# Editing an antibody Fv against a TusA family sulfurtransferase

Target, a TusA family protein from Thiohalophilus sp.: MSDTNKVIDARDTFCPGPLMELITHMKQAEVGETLELLSTDEGSGNDVPEWVNKVGHELVSSEKIDGVWHIFIRKMK

Starting Fv: VH: EVQLVESGGGLVQPGGSLRLSCAASGFTVSSYAMSWVRQAPGKGLEWVSVITTSGRTSYADSVKGRFTISRHNSKNTLYLQMNSLRAEDTAVYYCARGIVHDSVWGQGTTVTVSS VL: DIVMTQSPSFLSASVGDRVTITCRASQGIGLYLAWYQQKPGKAPKLLIYAADDLRSGVPSRFSGSGSGTEFTLTISSLQPEDFATYYCQQLGINLKYTFGQGTKLEIK

Co-folded model of the target and the binder:
Amino acid sequence: MSDTNKVIDARDTFCPGPLMELITHMKQAEVGETLELLSTDEGSGNDVPEWVNKVGHELVSSEKIDGVWHIFIRKMK
Amino acid sequence: EVQLVESGGGLVQPGGSLRLSCAASGFTVSSYAMSWVRQAPGKGLEWVSVITTSGRTSYADSVKGRFTISRHNSKNTLYLQMNSLRAEDTAVYYCARGIVHDSVWGQGTTVTVSS
Amino acid sequence: DIVMTQSPSFLSASVGDRVTITCRASQGIGLYLAWYQQKPGKAPKLLIYAADDLRSGVPSRFSGSGSGTEFTLTISSLQPEDFATYYCQQLGINLKYTFGQGTKLEIK
């Protein structure tokens, strides 16, 4: 039975953008936890997977649906 | 091939107005947060303004009420309307895409406010 | 408003030296800090974001640390191309993106 994923709603954030929101939440998350990032920022489709691979987390999925990026990331360390 | 090109700088009298343009290529302006940053001669960087993807804006206190950031989506261009100009507004003005990722800056356009 | 204060404002160092530049925020800003390098006549280049995340393509001799109110940029072994002015920037905690005053790093 899978747990409910935590959702980071970064659609139109005040902060420096969706990647920064993800980084902040990832530092607080537990290893093995899966987070969903919601972003309307077009750059998220490239920047988030790049960061995830750089730091060694798992990119579970990345889809753009009706103008919104839905990116699922699993904390690996 | 992502590029930003500023234009519209020049010499202007105190109290005057000027509109800066930032033409974008290789990406869609409305899909990213866009910023103006300035640098007075011999001085440090000063953040001026931001416009978010949804069109929310914020300004440094030094320019609030005098400057307006905007964009024209069909022209893929960011603007800075500068009114009630003062000598301390003299600077090179940069436009920039993004705040943290894929930092892309133009080469700047010079505004000189002098009698 | 959040004030960003760098120290030192001016630093003279030799190639091969280890250099440390400090940035202090007047209020807690979490990890919402970036470091930039700027050479004369050029636009700034982003080095580090989120306090300690090195941008792709930036040499590994650059590193960042800190959180909250105190942040540090370190260059482990200076190279000739590292002589520049360095800026910290707080990253929109209040939808404002304030820079520090800068640290000019010169060859000596």

H: and L: mark the antibody's heavy and light chains, each numbered sequentially; unprefixed residues belong to the target. The starting site covered the loop around F14 and P16, the helix carrying M20, I23 and K27, and a helical stretch from E42 to K54. All structures and outcomes here were computed, with nothing measured at the bench.

## Trial 1

The way I see it, N to W at position L:94 was a non-event for predicted binding. Neither side chain at this CDR-L3 position held a steady target contact, so the starting design remained the running best.

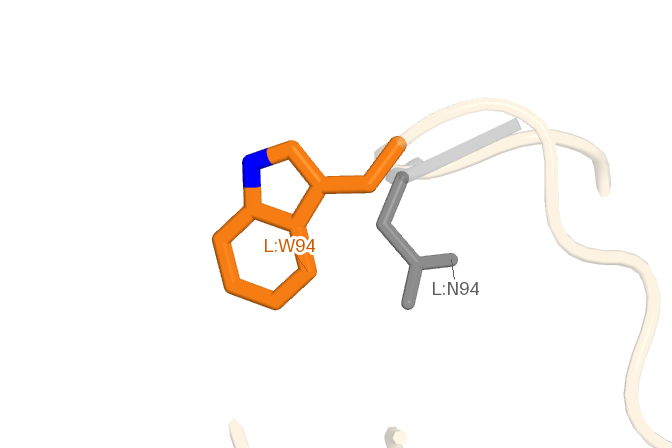
N to W at L:94, with no target residue near enough to draw; close-ups show old side chains gray, new ones orange and target residues blue. Here and below, any dashes link polar atoms that lie close in one sampled model; only those that persist from model to model count as bonds in the text.

## Trial 2

R to V at position H:56, with A to V at position L:50, seemed to hurt predicted binding. H:R56 had rested against F14, and L:A50 against M20 and I23. The variant could not be placed reliably; lost F14 packing or crowding at L:50 are both possible causes.

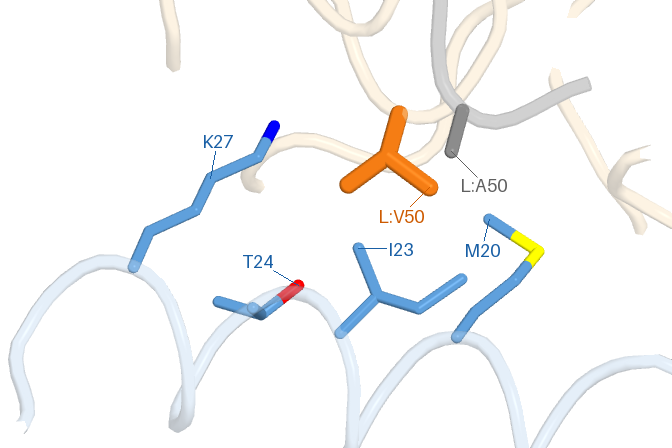
A to V at L:50, with M20, I23, T24 and K27.

## Trial 3

Our model estimated that T to H at position H:53, plus D to W at position L:53, left binding about the same. Both original residues only grazed the target. The histidine hydrogen-bonded to T40, and the tryptophan lay against W51, K54 and V55. Losses elsewhere, including the H:S54 bond to D12, may have offset this.

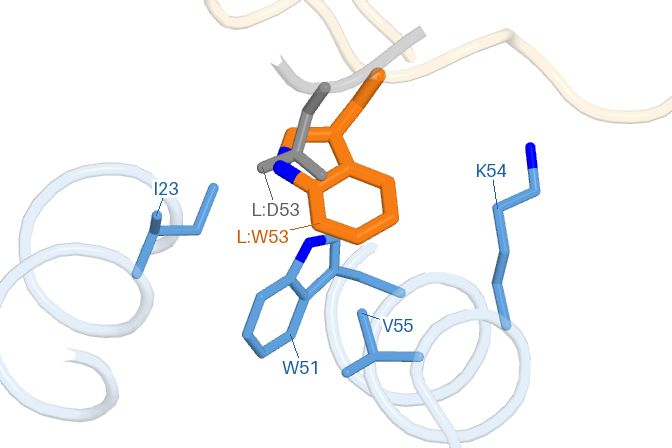
D to W at L:53, with I23, W51, K54 and V55.

## Trial 4

As I read it, S to I at position H:54, with Y to H at position L:97, made no real difference to predicted binding. Isoleucine still touched D12 but lacked serine's hydrogen bond, suggesting that bond was dispensable. Both rings at L:97 merely brushed the loop around C15.

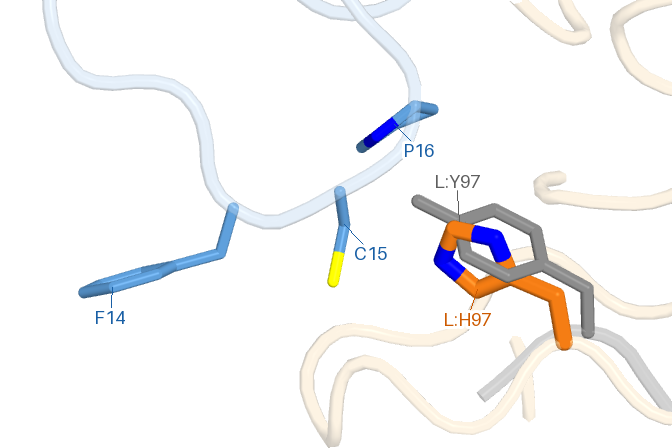
Y to H at L:97, with F14, C15 and P16.

## Trial 5

Y to V at position L:32 seemed not to matter for predicted binding. This CDR-L1 tyrosine had covered P16 and M20 and hydrogen-bonded to E21; valine kept only M20. The pose shifted, and new contacts, including a salt bridge from H:D102 to K54, may have compensated.

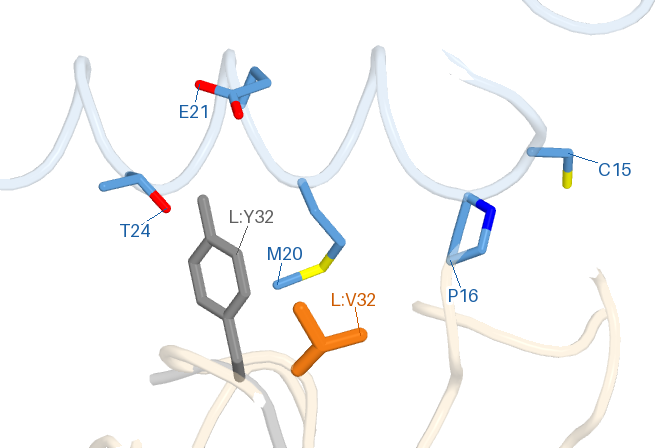
Y to V at L:32, with P16, M20 and E21.

## Trial 6

Our model put Y to D at position H:32, plus L to K at position L:31, about level with the running best. Packing on E42, G43 and K27 gave way to like-charge pairings: aspartate near D47, lysine near K27. Those should repel, but the pose moved and H:H101 reached L19 and W51, perhaps masking the cost.

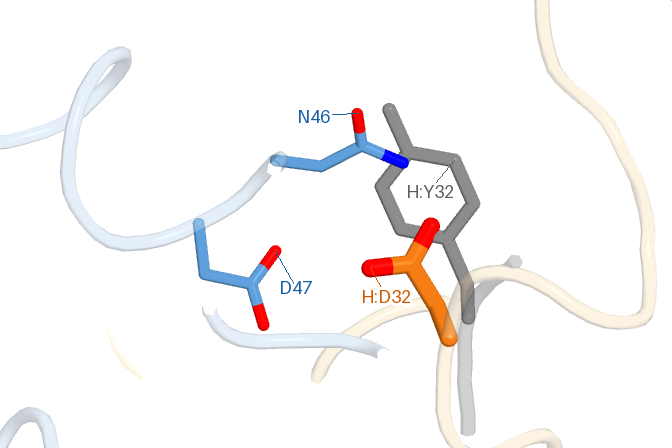
Y to D at H:32, with N46 and D47, the old binder overlaid on the new pose.

## Trial 7

To my eye, L to I at position L:31, with Y to F at position L:32, was neutral for predicted binding. In a shifted pose, L:31 traded K27 for M20 and T24. Phenylalanine lay on G17 and M20, with no hydroxyl for E21, so that hydrogen bond again looked optional.

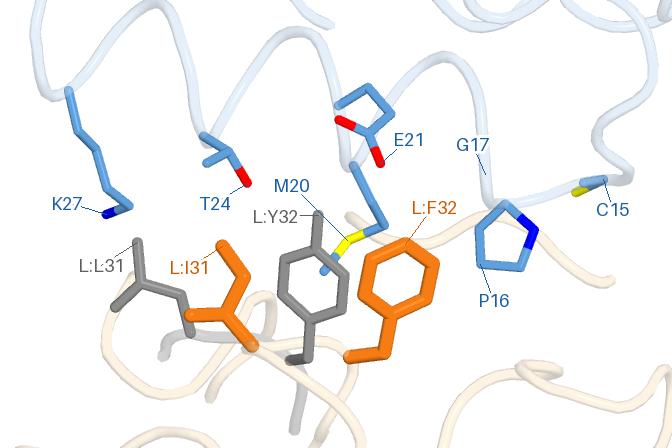
L to I at L:31 and Y to F at L:32, with G17, M20, E21, T24 and K27.

## Trial 8

Y to W at position L:97 appeared to leave predicted binding unchanged. Like tyrosine, the larger ring only skimmed C15 and P16.

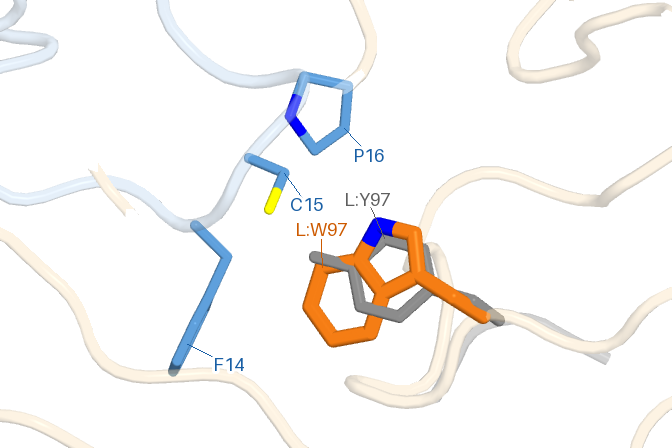
Y to W at L:97, with F14, C15 and P16.

## Trial 9

Our model estimated that S to D at position H:54, plus H to F at position H:101, boosted binding. Both edits entered the running best.

H:54 lost its hold on D12. In CDR-H3, histidine had hydrogen-bonded to D47; with the pose shifted, phenylalanine instead sat among L19, E50, W51 and K54. A nonpolar ring suits leucine, tryptophan and the carbon stems of those charged residues. That is my favored explanation, though neither edit was tested alone.

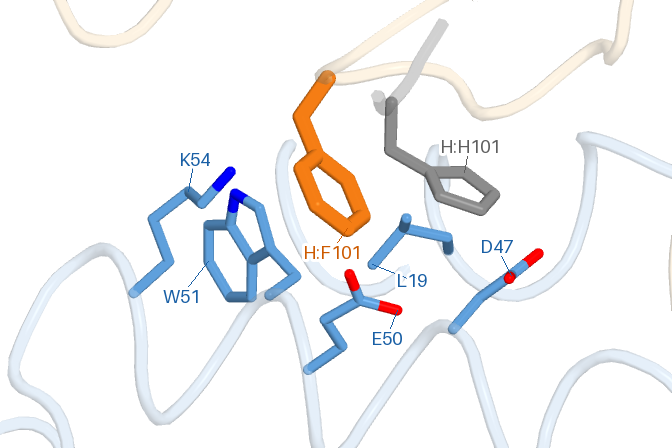
H to F at H:101, with L19, D47, E50, W51 and K54, the old binder overlaid on the new pose.

## Trial 10

The way I see it, N to Y at position L:94, with Y to W at position L:97, was a wash for predicted binding. L:94 went from grazing F14 to no steady contact. Tryptophan kept the P16 packing that L:Y97 had by then acquired, but lost its hydrogen bond to the C15 backbone.

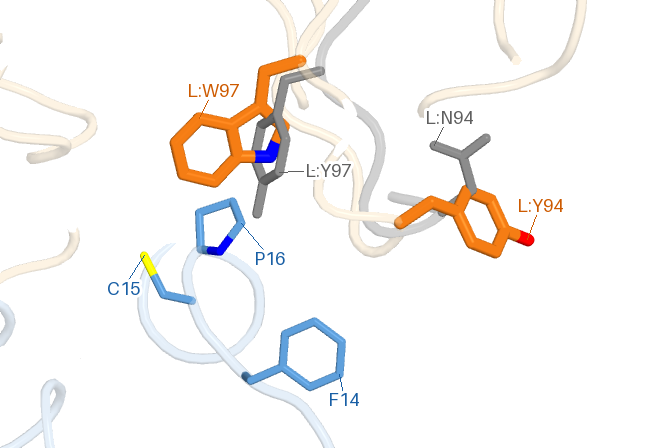
N to Y at L:94 and Y to W at L:97, with F14, C15 and P16.

## Trial 11

L to P at position L:31, with N to S at position L:94, seemed to weaken predicted binding. Leucine had leaned on T24 and K27, whereas proline only brushed M20 and T24. Serine lost a faint F14 contact. Since L:94 had tolerated other edits, I suspect proline's backbone constraint on CDR-L1.

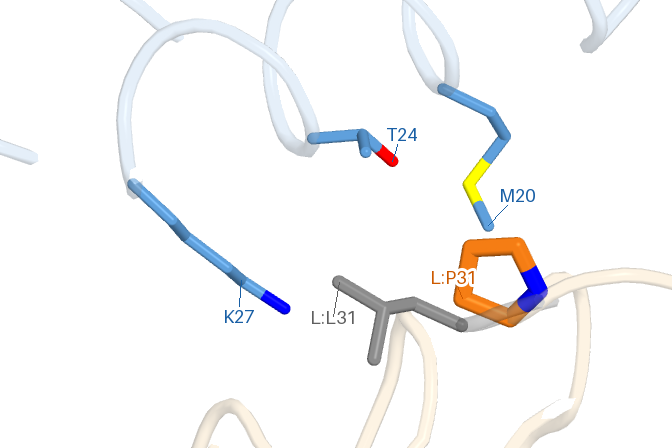
L to P at L:31, with M20, T24 and K27.

## Trial 12

Our model estimated that L to F at position L:91 did not change binding. Light contact with P16 and M20 became proper packing, yet the edit was not kept. The contacts don't explain the lack of benefit.

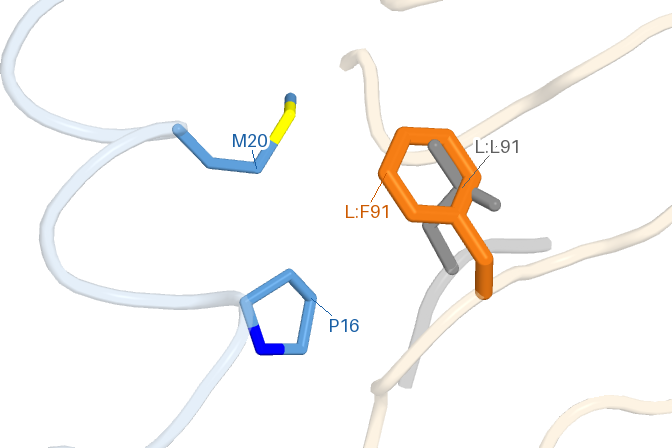
L to F at L:91, with P16 and M20.

## Trial 13

As I read it, L to V at position L:31, with R to Q at position L:55, was a gain for predicted binding. Both joined the running best.

Valine gave up leucine's T24 and K27 packing and only skimmed M20 and T24, much as proline had. Glutamine grazed K54, where arginine had no steady contact. Elsewhere, H:Y32 settled against E50 and H:F101 gained a backbone hydrogen bond to K54. Removing a positive charge near K54 may have helped, but the credit cannot be divided.

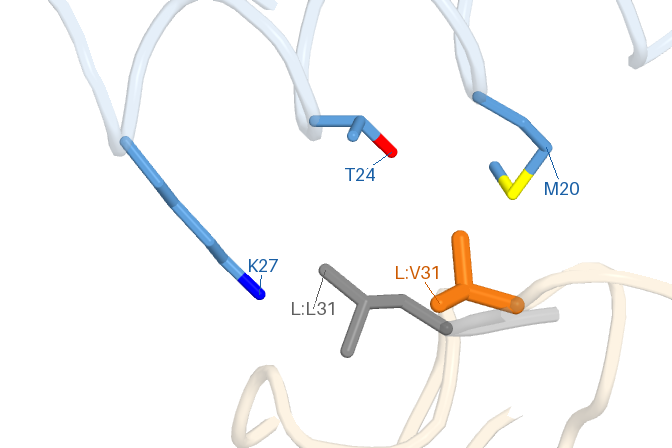
L to V at L:31, with M20, T24 and K27.

## Trial 14

Y to D at position L:32 seemed to hurt predicted binding. Aspartate kept M20 but lost the G17 packing and the hydrogen bonds to E21 and the G17 backbone. Valine and phenylalanine had been tolerated in an earlier design, so the likelier problem was a negative charge beside nonpolar M20 and acidic E21.

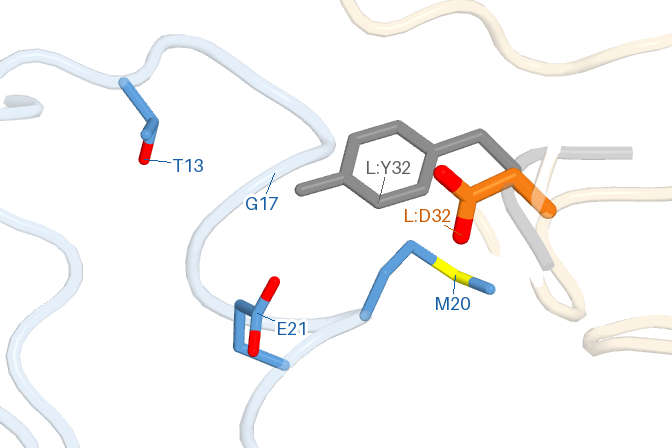
Y to D at L:32, with G17, M20 and E21.

## Trial 15

Our model estimated that A to R at position L:50, plus Y to E at position L:97, sharply diminished binding. Alanine had fitted against M20 and I23, and tyrosine had hydrogen-bonded to the C15 backbone. No trustworthy pose emerged. Both enlargements of L:50 accompanied losses, suggesting a tight space, though glutamate was also the only nonaromatic replacement tried at L:97.

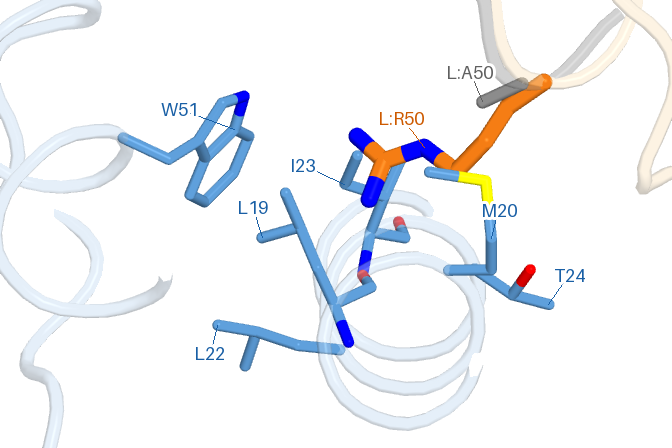
A to R at L:50, with M20, I23 and W51, the variant overlaid on the earlier design's pose.

## Trial 16

The way I see it, D to F at position L:53 was a gain for predicted binding, and it was kept. This CDR-L2 residue exchanged a salt bridge with K27 for packing on I23, W51 and V55, while L:D52 still paired with K27.

Covering that hydrophobic patch probably outweighed the lost charge pair. Tryptophan had reached W51 and V55 without benefit in trial 3, but it missed I23, came with another edit and sat in an earlier design.

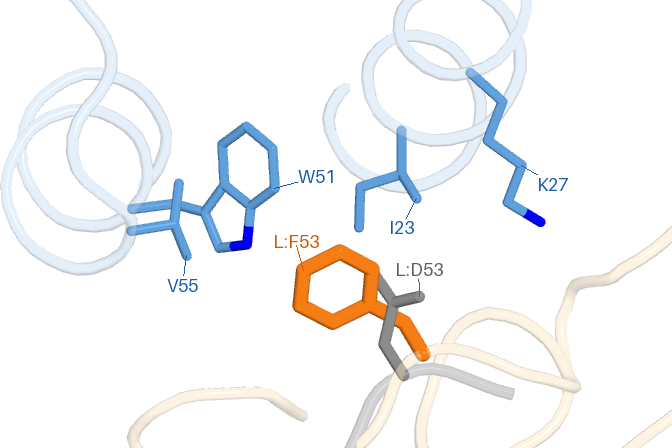
D to F at L:53, with I23, K27, W51 and V55.

## The overall best

The design from trial 16 had far better predicted binding than the start and a confidently modelled interface. It carried H:D54, H:F101, L:V31, L:F53 and L:Q55.

Final Fv: VH: EVQLVESGGGLVQPGGSLRLSCAASGFTVSSYAMSWVRQAPGKGLEWVSVITTDGRTSYADSVKGRFTISRHNSKNTLYLQMNSLRAEDTAVYYCARGIVFDSVWGQGTTVTVSS VL: DIVMTQSPSFLSASVGDRVTITCRASQGIGVYLAWYQQKPGKAPKLLIYAADFLQSGVPSRFSGSGSGTEFTLTISSLQPEDFATYYCQQLGINLKYTFGQGTKLEIK

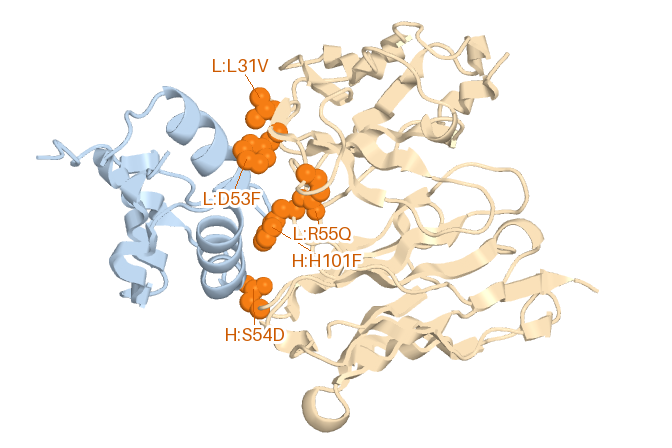
The final complex, with the target pale blue, the binder pale orange and changed side chains as orange spheres.

## What this target wants

The predictions favor nonpolar rings around W51: phenylalanine at H:101 toward L19, phenylalanine at L:53 toward I23 and V55, and the framework's L:Y49 against I23 and W51. Over M20, they favor an uncharged residue at L:32 and, tentatively, a small one at L:50.

The remaining contacts were less firmly tested. H:I99, H:V100 and L:L91 supplied aliphatic packing on P16, L:L95 covered F14, and L:Y97 bonded to the C15 backbone. Acidic L:D52 and H:D102 met K27 and K54, while H:Y32 bonded to E50.

The predictions argue against aspartate at L:32 and, on evidence from paired edits only, against bulk at L:50, proline at L:31, valine at H:56 and glutamate at L:97. Larger rings at L:91, L:94 and L:97 brought no predicted gain.